Client: The site I'm looking at features a phenylalanine on a short strand, just after an acidic loop. The target is a cupin type-2 domain-containing protein from a Poribacteria bacterium, and the binder is an antibody Fv.

Target sequence: MTFGTVYINPGQANPRHMHPNCEEIIYILSGRCDHQLGDEWHALEAGMMLRIPRGVDHCARNTGWDAVRMIIAYSAPDRETIFYDD

Starting Fv: VH: QVQLQQSGPGLVKPSQTLSLTCGISGDSVSNTAASWNWLRQSPSRGLEWLGRTLYQSRWINDYAVSMKSRITINPDTSRNQFSLQLNSVTPEDTAVYYCARRSLIIDVKNPKDVVVWGRGTLVTVSS VL: QSVLTQPPSASGTPGQRVTISCSGSSSNDGDLLANWYQQVPGKPPKLLIYYGNFRPSGVSDRFSGSKSGTSASLAISGLQSEDEADYYCEAHDVSNNVHVFGGGTKLTVL

Computed backbone of the complex, before any changes:
Amino acid sequence: MTFGTVYINPGQANPRHMHPNCEEIIYILSGRCDHQLGDEWHALEAGMMLRIPRGVDHCARNTGWDAVRMIIAYSAPDRETIFYDD
Amino acid sequence: QVQLQQSGPGLVKPSQTLSLTCGISGDSVSNTAASWNWLRQSPSRGLEWLGRTLYQSRWINDYAVSMKSRITINPDTSRNQFSLQLNSVTPEDTAVYYCARRSLIIDVKNPKDVVVWGRGTLVTVSS
Amino acid sequence: QSVLTQPPSASGTPGQRVTISCSGSSSNDGDLLANWYQQVPGKPPKLLIYYGNFRPSGVSDRFSGSKSGTSASLAISGLQSEDEADYYCEAHDVSNNVHVFGGGTKLTVL
């Protein structure tokens, strides 16, 4: 298991990616973001969580005015990552 | 360019320990973006993954279920290599042994060195 | 522990499209994300497809991968005589944190 935090500044996004060997859970501590999950987009704000299944491409976009802070948990200690060409 | 150099004896007697070494050039065995794997191949068993070592805040070792009781894989950061030890060998362990580097992080814009293989070492277990 | 099943052989004529299947049990969280390898006798395996449908540098686009539930497929279009080789699927058994190979498929180009 891997446990960590993510910080995304206003107007920023992490690159679109997927994890072939683990699932991920995110929990929004503060701020809000638009989160891609495959073909879907989810508006997330503080107190909400999202499960990202293994192998599903995703990215988080901070379209707001405040920093987004989130807790992340991965089901494996050896997370693999594939970054897409966007 | 990442390259792997295998070394070790090609003949081992039954009940002894098989020992192989894989040297690494163009990368570090402690690179957190890679895992360091041993595999083997024989006509009767085909291609088999034996185990791996990788560094993620600590050294992590994973072994095939059938091999756990006999196998050890060790990284050596000072020599930039990793080794295989397989105890109590039998003729069933006769195979071509491969080391391989697997990337843990892949960018689809530049997907090179996703898996890098050593040349293979034939190990014969014979009485 | 997972088992990956491949047909022991496949064949086609030059120019045809051939598919090779790989069947396993699904994990509880997604499709079978198979790697595919080509092996010519006397050489190490060569990666053709990783994690279902991605192609590494230097692999012809005649090779493509697909996935659906517990199954994965390798497709070879425009079959050529040099495609005659052994083909292996491989997957990460995430429950046991091990890698598993299929038994291999010998492809004959007629």
């Amino acid at each position: 298991m891997t446990f960590g935090t993510v910080y995304i500044n206003p107007g920023q996004a992490n690159p679109r990616h997927m994890h072939p060997n683990c699932e991920e859970i995110i929990y929004i501590l503060s701020g809000r973001c638009d989160h891609q999950l495959g073909d879907e987009w989810h508006a997330l704000e503080a107190g909400m969580m999202l499960r990202i299944p293994r192998g599903v491409d995703h990215c988080a976009r901070n379209t707001g005015w405040d920093a987004v802070r989130m807790i992340i948990a991965y089901s494996a200690p050896d997370r693999e990552t594939i970054f897409y060409d966007d | 360019q990442v390259q792997l150099q295998q070394s070790g004896p090609g003949l081992v007697k039954p009940s002894q320990t098989l020992s192989l070494t894989c040297g690494i050039s163009g990368d570090s065995v402690s690179n957190t973006a890679a895992s360091w794997n041993w595999l083997r191949q024989s006509p009767s068993r085909g291609l088999e993954w034996l185990g791996r070592t990788l560094y993620q805040s600590r050294w992590i070792n994973d072994y095939a279920v059938s091999m756990k009781s006999r196998i050890t894989i060790n990284p050596d950061t000072s020599r930039n290599q990793f080794s295989l030890q397989l105890n109590s060998v039998t003729p069933e362990d006769t195979a071509v042994y491969y080391c391989a580097r697997r990337s843990l992080i892949i960018d689809v814009k530049n997907p090179k060195d996703v898996v890098v293989w050593g040349r293979g070492t034939l190990v014969t277990v014979s009485s | 522990q997972s088992v990956l099943t491949q047909p022991p052989s496949a064949s086609g004529t030059p120019g045809q499209r051939v598919t090779i299947s790989c069947s396993g049990s699904s994990s509880n969280d997604g499709d079978l994300l198979a790697n595919w390898y080509q092996q010519v006798p006397g050489k190490p395996p060569k990666l053709l497809i990783y994690y279902g449908n991605f192609r590494p540098s230097g692999v012809s686009d005649r090779f493509s991968g697909s996935k659906s539930g517990t199954s994965a497929s390798l497709a070879i279009s425009g079959l050529q005589s040099e495609d005659e080789a052994d083909y292996y699927c491989e997957a990460h058994d995430v429950s046991n944190n091990v890698h598993v190979f299929g038994g291999g498929t010998k492809l004959t180009v007629l």

Consultant: That is target Phe83, numbering each chain sequentially. All structures and outcomes here are computed, with no experiment behind them.

Initially, the heavy-chain CDR-H3 backbone hydrogen-bonds to target Thr81 and Phe83, and heavy-chain Arg52 forms a salt bridge with target Asp78. The light chain meets target Pro20, Asn21, Arg54, Glu80, Ile82 and Tyr84. Each variant is built on the running best and compared with it.

Client: True or false: light-chain H92S strengthens binding.

Consultant: False; predicted binding gets weaker. Light-chain His92, in CDR-L3, rests against target Asn21, whereas serine makes no lasting contact. It is probably too short to reach, and the starting design remains the running best.

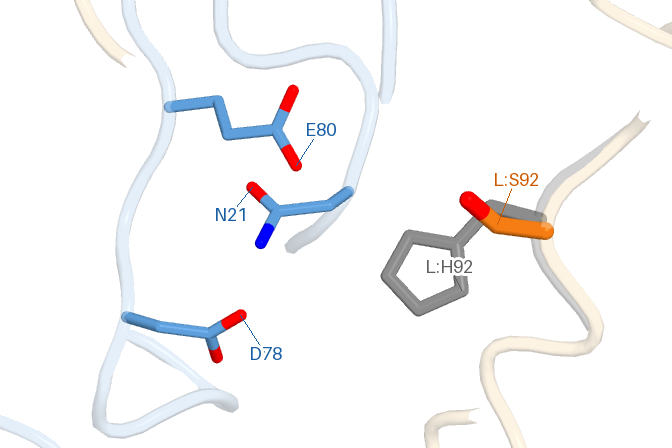
Light-chain H92S near target Asn21, Asp78 and Glu80, with the old side chain gray, the new one orange and target residues blue. Dashes in these pictures mark polar contacts in a single prediction; some don't hold up in repeat predictions, and the text doesn't count them.

Client: Does binding rise after heavy-chain L104N/light-chain Y51N?

Consultant: No, it is predicted to fall. At heavy-chain 104, in CDR-H3, asparagine keeps the backbone hydrogen bond to target Thr81 but loses leucine's packing against Glu80. At light-chain 51, in CDR-L2, asparagine still touches target Pro20 and Ile82 but lacks tyrosine's hydrogen bond to Glu80. Both mutations loosen the hold on that glutamate, so either could be responsible.

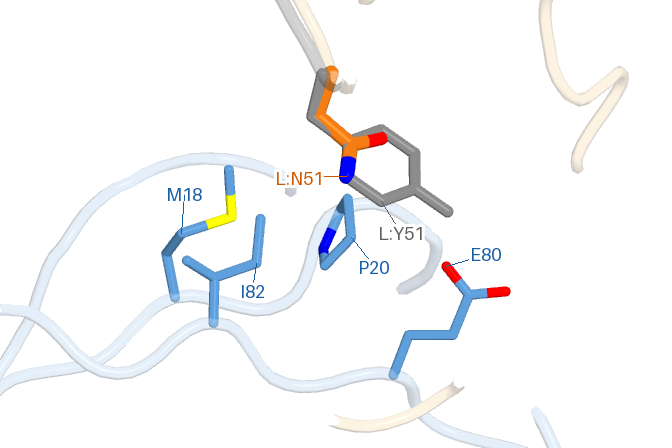
Light-chain Y51N with target Met18, Pro20, Glu80 and Ile82.

Client: Is light-chain L33V/F54S tolerated without loss of affinity?

Consultant: No, predicted affinity drops sharply. Light-chain Leu33, in CDR-L1, lies against target Pro20, and light-chain Phe54, in CDR-L2, covers target Ile82 and Tyr84. With both shrunk, the Fv has no reliable placement on the target. Lost nonpolar surface is a plausible cause, though the new contacts cannot be read.

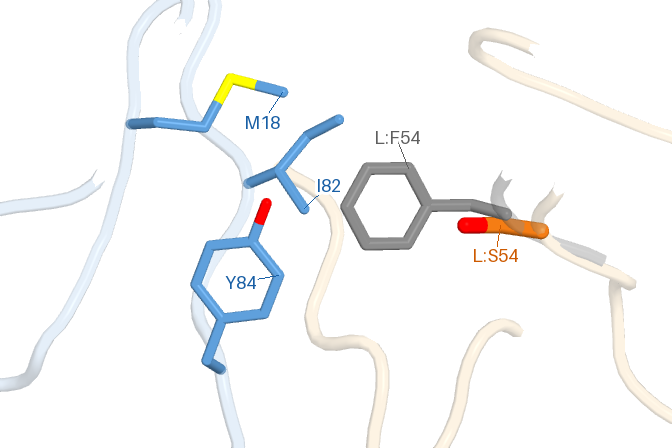
Light-chain F54S with target Met18, Ile82 and Tyr84.

Client: True or false: heavy-chain D107F strengthens binding.

Consultant: True, predicted binding improves. The CDR-H3 aspartate only grazes target Phe83, while phenylalanine packs against it. An aromatic ring likely suits that nonpolar neighbour better than a carboxylate. Nearby, heavy-chain Val108 and Lys109 leave target Asp85, and the lysine settles against Asp86. This becomes the running best.

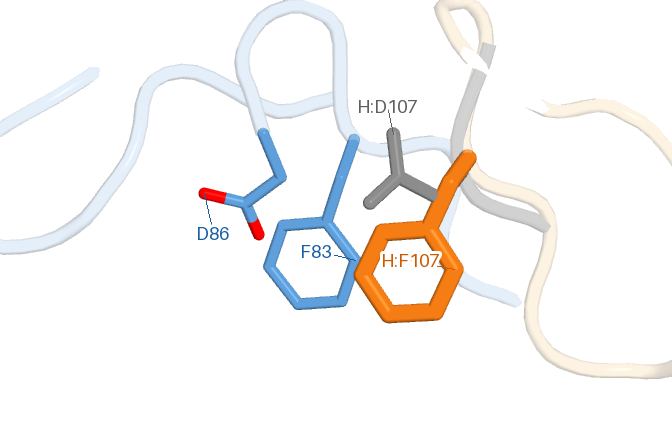
Heavy-chain D107F with target Phe83 and Asp86.

Client: Determine whether binding rises after heavy-chain I106Y/F107D.

Consultant: No, it falls steeply in the prediction. In the running best, heavy-chain Ile106 packs against target Ile82 and makes backbone hydrogen bonds to Thr81 and Phe83. This variant enlarges it and removes the neighbouring ring that meets target Phe83. No dependable binding pose emerges, so there are no new contacts to interpret.

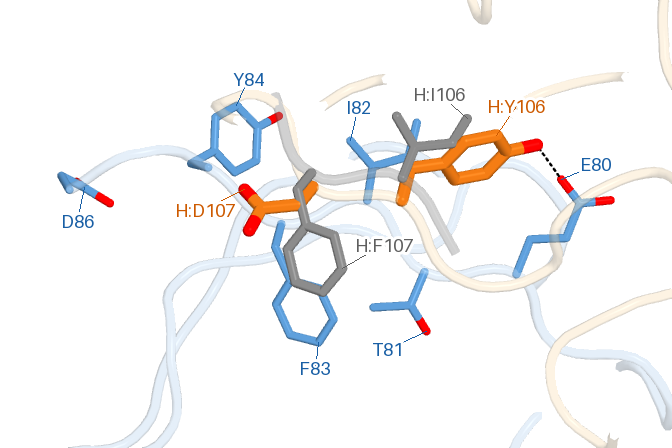
Heavy-chain I106Y/F107D with target Glu80, Thr81, Ile82 and Phe83.

Client: Is heavy-chain I106Y tolerated on its own?

Consultant: No, modelled affinity is lost, though less severely. Tyrosine retains the backbone bonds and the contact with target Ile82, and adds packing and a hydrogen bond to Glu80. Light-chain Tyr51 and Phe54 also gain contacts, so the contacts don't explain the decline. Perhaps isoleucine's branched shape fits the strand better. The milder loss suggests that restoring heavy-chain Asp107 deepens the previous variant's fall.

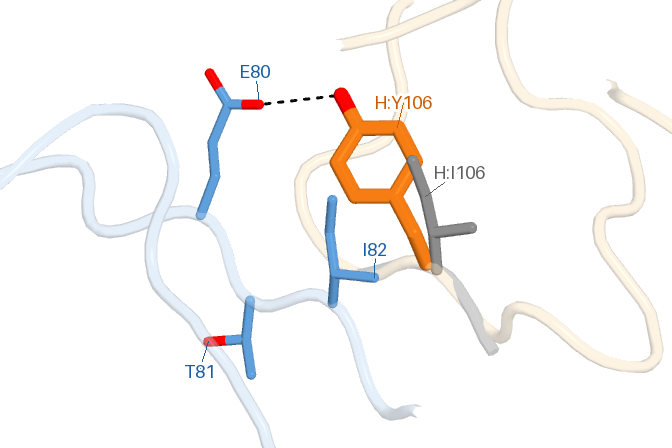
Heavy-chain I106Y with target Glu80, Thr81 and Ile82.

Client: True or false: heavy-chain Q56K/I60Q strengthens binding.

Consultant: True, computed binding improves. Both positions are in CDR-H2. Heavy-chain Ile60 leans on target Pro77, whereas glutamine packs against Asp78 and hydrogen-bonds to it, as an amide readily does with a carboxylate. Heavy-chain 56 goes from brushing target Pro77 to brushing Pro77, Asp78 and Arg79. Its added positive charge may help too, so the credit stays shared. Both carry forward in the running best.

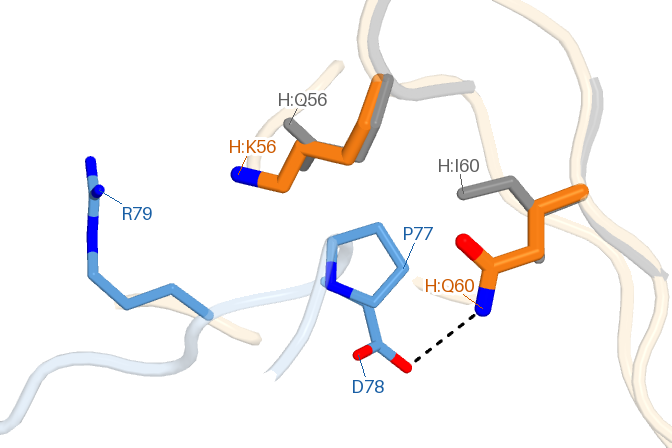
Heavy-chain Q56K/I60Q with target Pro77, Asp78 and Arg79.

Client: Does binding rise after heavy-chain I106A/light-chain F54I?

Consultant: No, the prediction has it falling. Alanine preserves the backbone bonds to target Thr81 and Phe83 but no longer reaches Ile82. The light-chain isoleucine gives up phenylalanine's contact with target Tyr84 and only skims Ile82. Together they seem to leave this hydrophobic patch poorly covered.

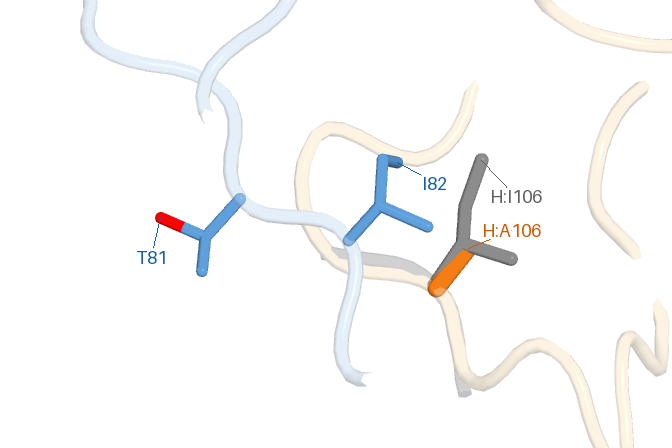
Heavy-chain I106A with target Thr81 and Ile82.

Client: Is heavy-chain L104N/light-chain V94E tolerated without loss of affinity?

Consultant: No, the predicted loss is large. This time asparagine keeps both the packing on target Glu80 and the backbone bond to Thr81. In CDR-L3, light-chain 94 trades valine's contact with target Asn21 for packing and a salt bridge with Arg54. Elsewhere, heavy-chain Gln60 loses its hydrogen bond to target Asp78. These changes hardly explain so large a drop, but a new salt bridge clearly guarantees nothing.

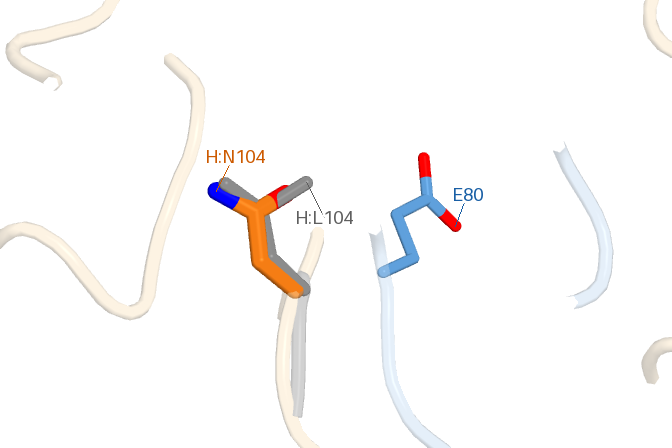
Heavy-chain L104N with target Glu80.

Client: True or false: heavy-chain V108A/light-chain N97D strengthens binding.

Consultant: False; modelled binding weakens. Alanine in CDR-H3 keeps the backbone bond to target Phe83 but loses valine's packing against Phe83 and Tyr84. Light-chain Asn97, in CDR-L3, hydrogen-bonds to target Asp78, while aspartate puts a negative charge beside it. Heavy-chain Gln60 also lets go of that residue. Repulsion and lost packing may both contribute, despite light-chain Phe54 regaining contact with target Ile82.

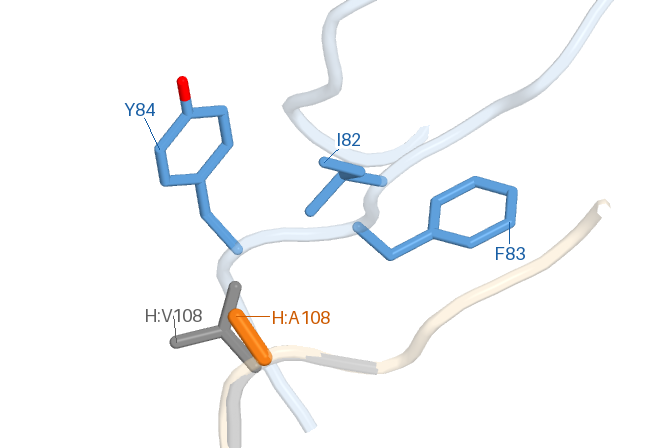
Heavy-chain V108A with target Ile82, Phe83 and Tyr84.

Client: Determine whether binding rises after heavy-chain L54F/light-chain F54L.

Consultant: No, it is predicted to fall a long way. Heavy-chain 54, in CDR-H2, packs against target Asp78 as either residue, but with this variant heavy-chain Gln60 and light-chain Asn97 lose their hydrogen bonds to it. The new ring may crowd that spot. Meanwhile, the light-chain leucine scarcely reaches target Tyr84, where phenylalanine sits firmly. Neither effect is isolated.

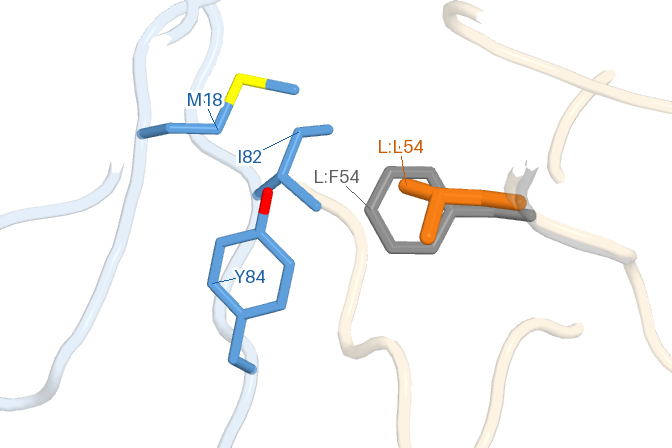
Light-chain F54L with target Met18, Ile82 and Tyr84.

Client: Is heavy-chain V114P tolerated?

Consultant: Yes, with predicted affinity essentially unchanged. Neither valine nor proline at this CDR-H3 position makes a persistent contact with the target, and the loop apparently accommodates proline's restricted backbone. With no gain, the running best keeps valine.

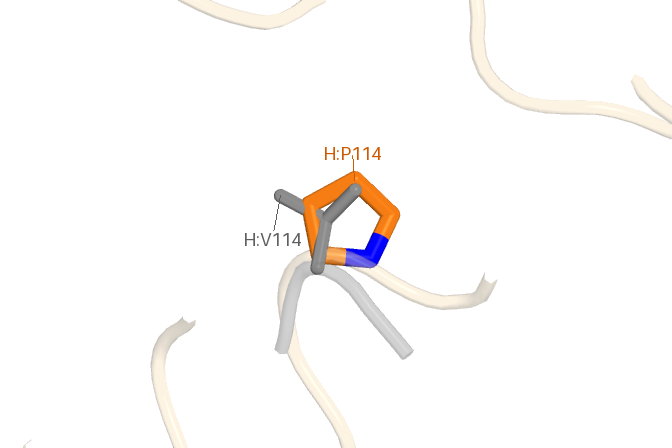
Heavy-chain V114P, with no target residue close enough to draw.

Client: True or false: heavy-chain R52S/light-chain V94W strengthens binding.

Consultant: False; computed binding gets much weaker. Serine in CDR-H2 cannot replace arginine's salt bridge to target Asp78, and heavy-chain Gln60 disengages from that aspartate too. The bulky light-chain tryptophan lies against target Arg54, abandoning valine's contact with Asn21. Losing the charge pair is a plausible cost, but tryptophan may share the blame.

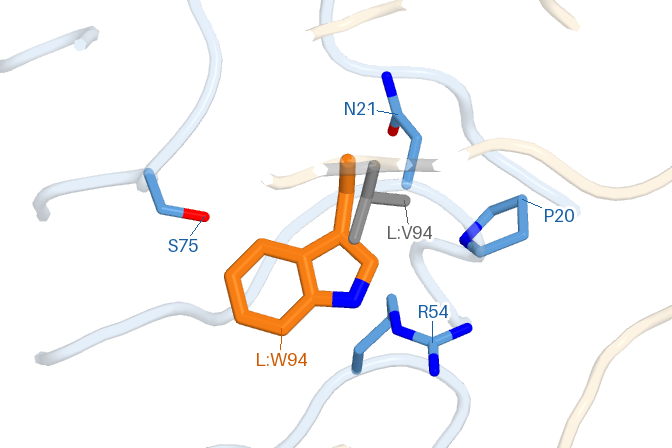
Light-chain V94W with target Pro20, Asn21 and Arg54.

Client: Does binding rise after heavy-chain R52K?

Consultant: No, it stays flat in the prediction. Lysine maintains the salt bridge to target Asp78, suggesting that either long, positive side chain serves. Heavy-chain Gln60 loses its contacts there, heavy-chain Lys56 approaches the like-charged target Arg79, and light-chain His92 gains a hydrogen bond to target Glu80. These shifts may offset one another. The running best keeps arginine.

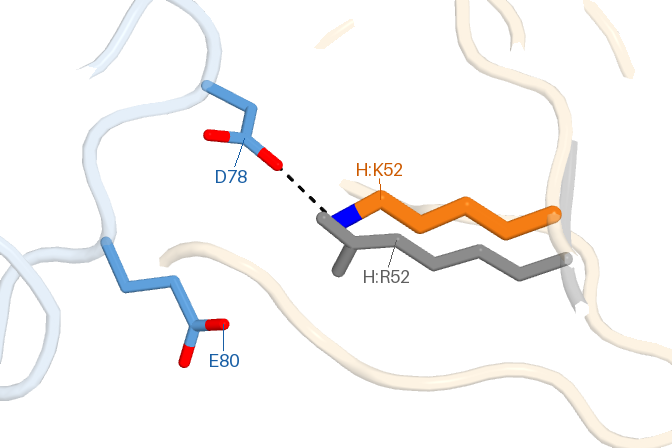
Heavy-chain R52K with target Asp78 and Glu80.

Client: Is heavy-chain I105T/light-chain V94L tolerated without loss of affinity?

Consultant: Yes, modelled affinity is about the same. Threonine, branched like isoleucine, still packs against target Phe83 from CDR-H3. The light-chain leucine reaches target Arg54 while keeping valine's contact with Asn21, unlike glutamate or tryptophan. The existing packing survives, but neither mutation is carried forward.

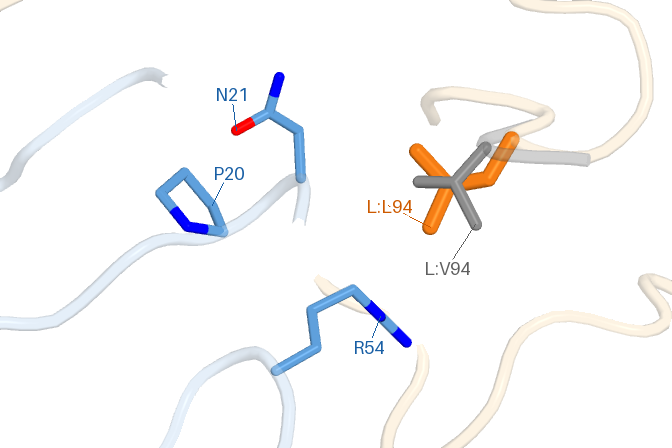
Light-chain V94L with target Pro20, Asn21 and Arg54.

Client: True or false: heavy-chain L104R/light-chain H92L strengthens binding.

Consultant: False; predicted binding is essentially unchanged. Arginine retains leucine's contacts with target Glu80 and Thr81 and adds a hydrogen bond to the backbone of Arg79. Light-chain Leu92 packs against target Asn21, which histidine only brushes in the running best. However, light-chain Val94 loses that contact, and heavy-chain Lys56 nears the positive charge of target Arg79. Gains and losses appear to balance, and the running best stands.

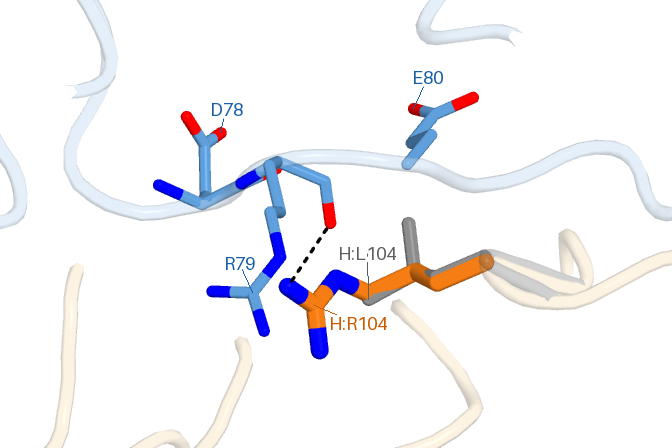
Heavy-chain L104R with target Asp78, Arg79 and Glu80.

Client: Determine whether binding rises after light-chain D31N/P56A.

Consultant: Yes, it is predicted to rise. Light-chain Asp31, in CDR-L1, hydrogen-bonds through its backbone to target Arg54. Asparagine keeps that bond and also engages the arginine's backbone, plausibly because an amide can donate a hydrogen bond where a carboxylate cannot. Light-chain 56, in CDR-L2, makes no lasting contact as proline or alanine, though an indirect effect is possible. Both mutations enter the running best.

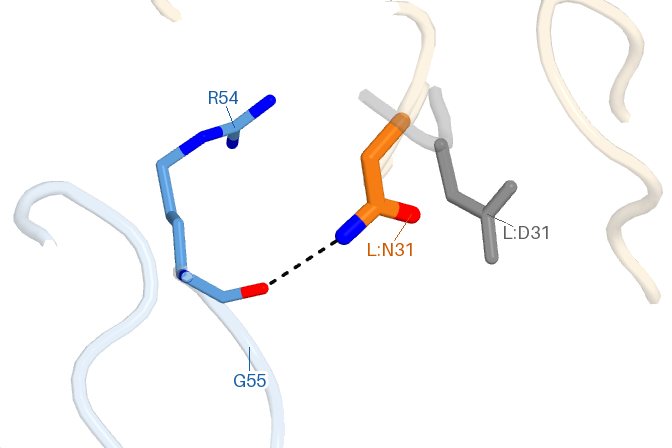
Light-chain D31N with target Arg54 and Gly55.

Client: Is heavy-chain L54Q/I106V tolerated without loss of affinity?

Consultant: No, computed affinity is lost. Glutamine replaces leucine's packing on target Asp78 with a hydrogen bond, but heavy-chain Gln60 loses its own bond and packing there, so the glutamines may compete. Valine keeps the backbone bonds and still meets target Ile82, with less bulk. Light-chain His92 gains contact with target Asn21, yet the contacts don't single out a cause.

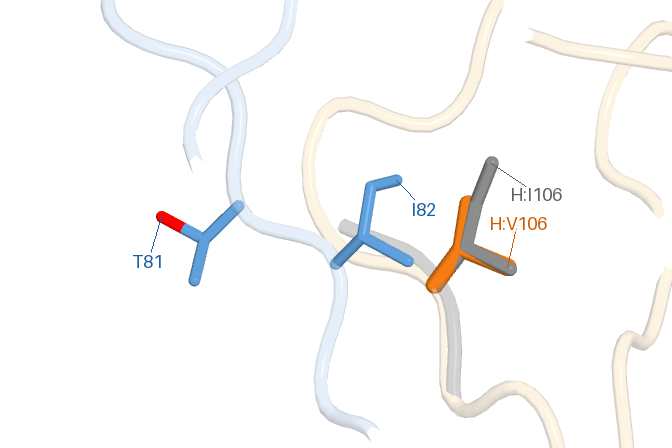
Heavy-chain L54Q/I106V is represented here by I106V, with target Thr81 and Ile82.

Client: Which design is best overall?

Consultant: The one carrying heavy-chain Q56K/I60Q/D107F and light-chain D31N/P56A. Its predicted binding is far better than the starting design's, and its interface is modelled with confidence.

Final Fv: VH: QVQLQQSGPGLVKPSQTLSLTCGISGDSVSNTAASWNWLRQSPSRGLEWLGRTLYKSRWQNDYAVSMKSRITINPDTSRNQFSLQLNSVTPEDTAVYYCARRSLIIFVKNPKDVVVWGRGTLVTVSS VL: QSVLTQPPSASGTPGQRVTISCSGSSSNDGNLLANWYQQVPGKPPKLLIYYGNFRASGVSDRFSGSKSGTSASLAISGLQSEDEADYYCEAHDVSNNVHVFGGGTKLTVL

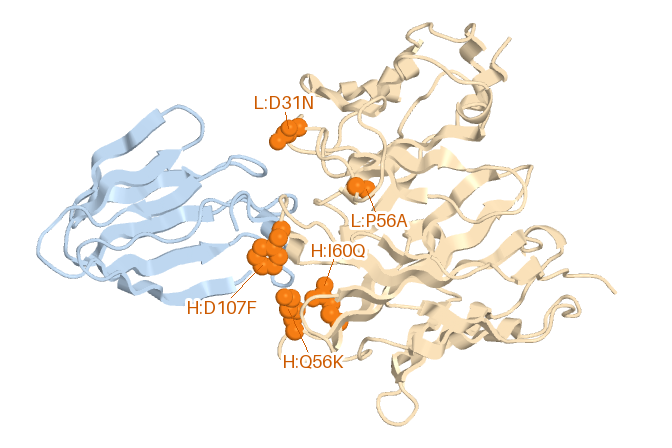
The final complex, with the target pale blue, the binder pale orange and side chains that differ from the start as orange spheres.

Client: What does this target want from a binder?

Consultant: The predictions favor a CDR-H3 backbone paired with target Thr81 and Phe83, with nonpolar side chains around that strand. That means heavy-chain Ile106 against target Ile82, heavy-chain Phe107 against target Phe83, and heavy-chain Val108 and light-chain Phe54 against target Tyr84. Light-chain Leu33 and Tyr51 cover target Pro20, with the tyrosine also bonding to Glu80.

At target Asp78, they favor arginine or lysine at heavy-chain 52, supported by heavy-chain Leu54 and the amides of heavy-chain Gln60 and light-chain Asn97. Target Asn21 suits histidine or leucine at light-chain 92 and valine or leucine at light-chain 94. Target Arg54 pairs with light-chain Asn31 and, through a salt bridge, light-chain Asp29.

They disfavor serine at light-chain 92, and tyrosine or aspartate at heavy-chain 106 and 107 respectively. With less certainty, because the mutations come in pairs, they also argue against shrinking the side chains over target Ile82 and Tyr84, placing another acid beside target Asp78, removing its positive partner, or putting glutamate or tryptophan at light-chain 94.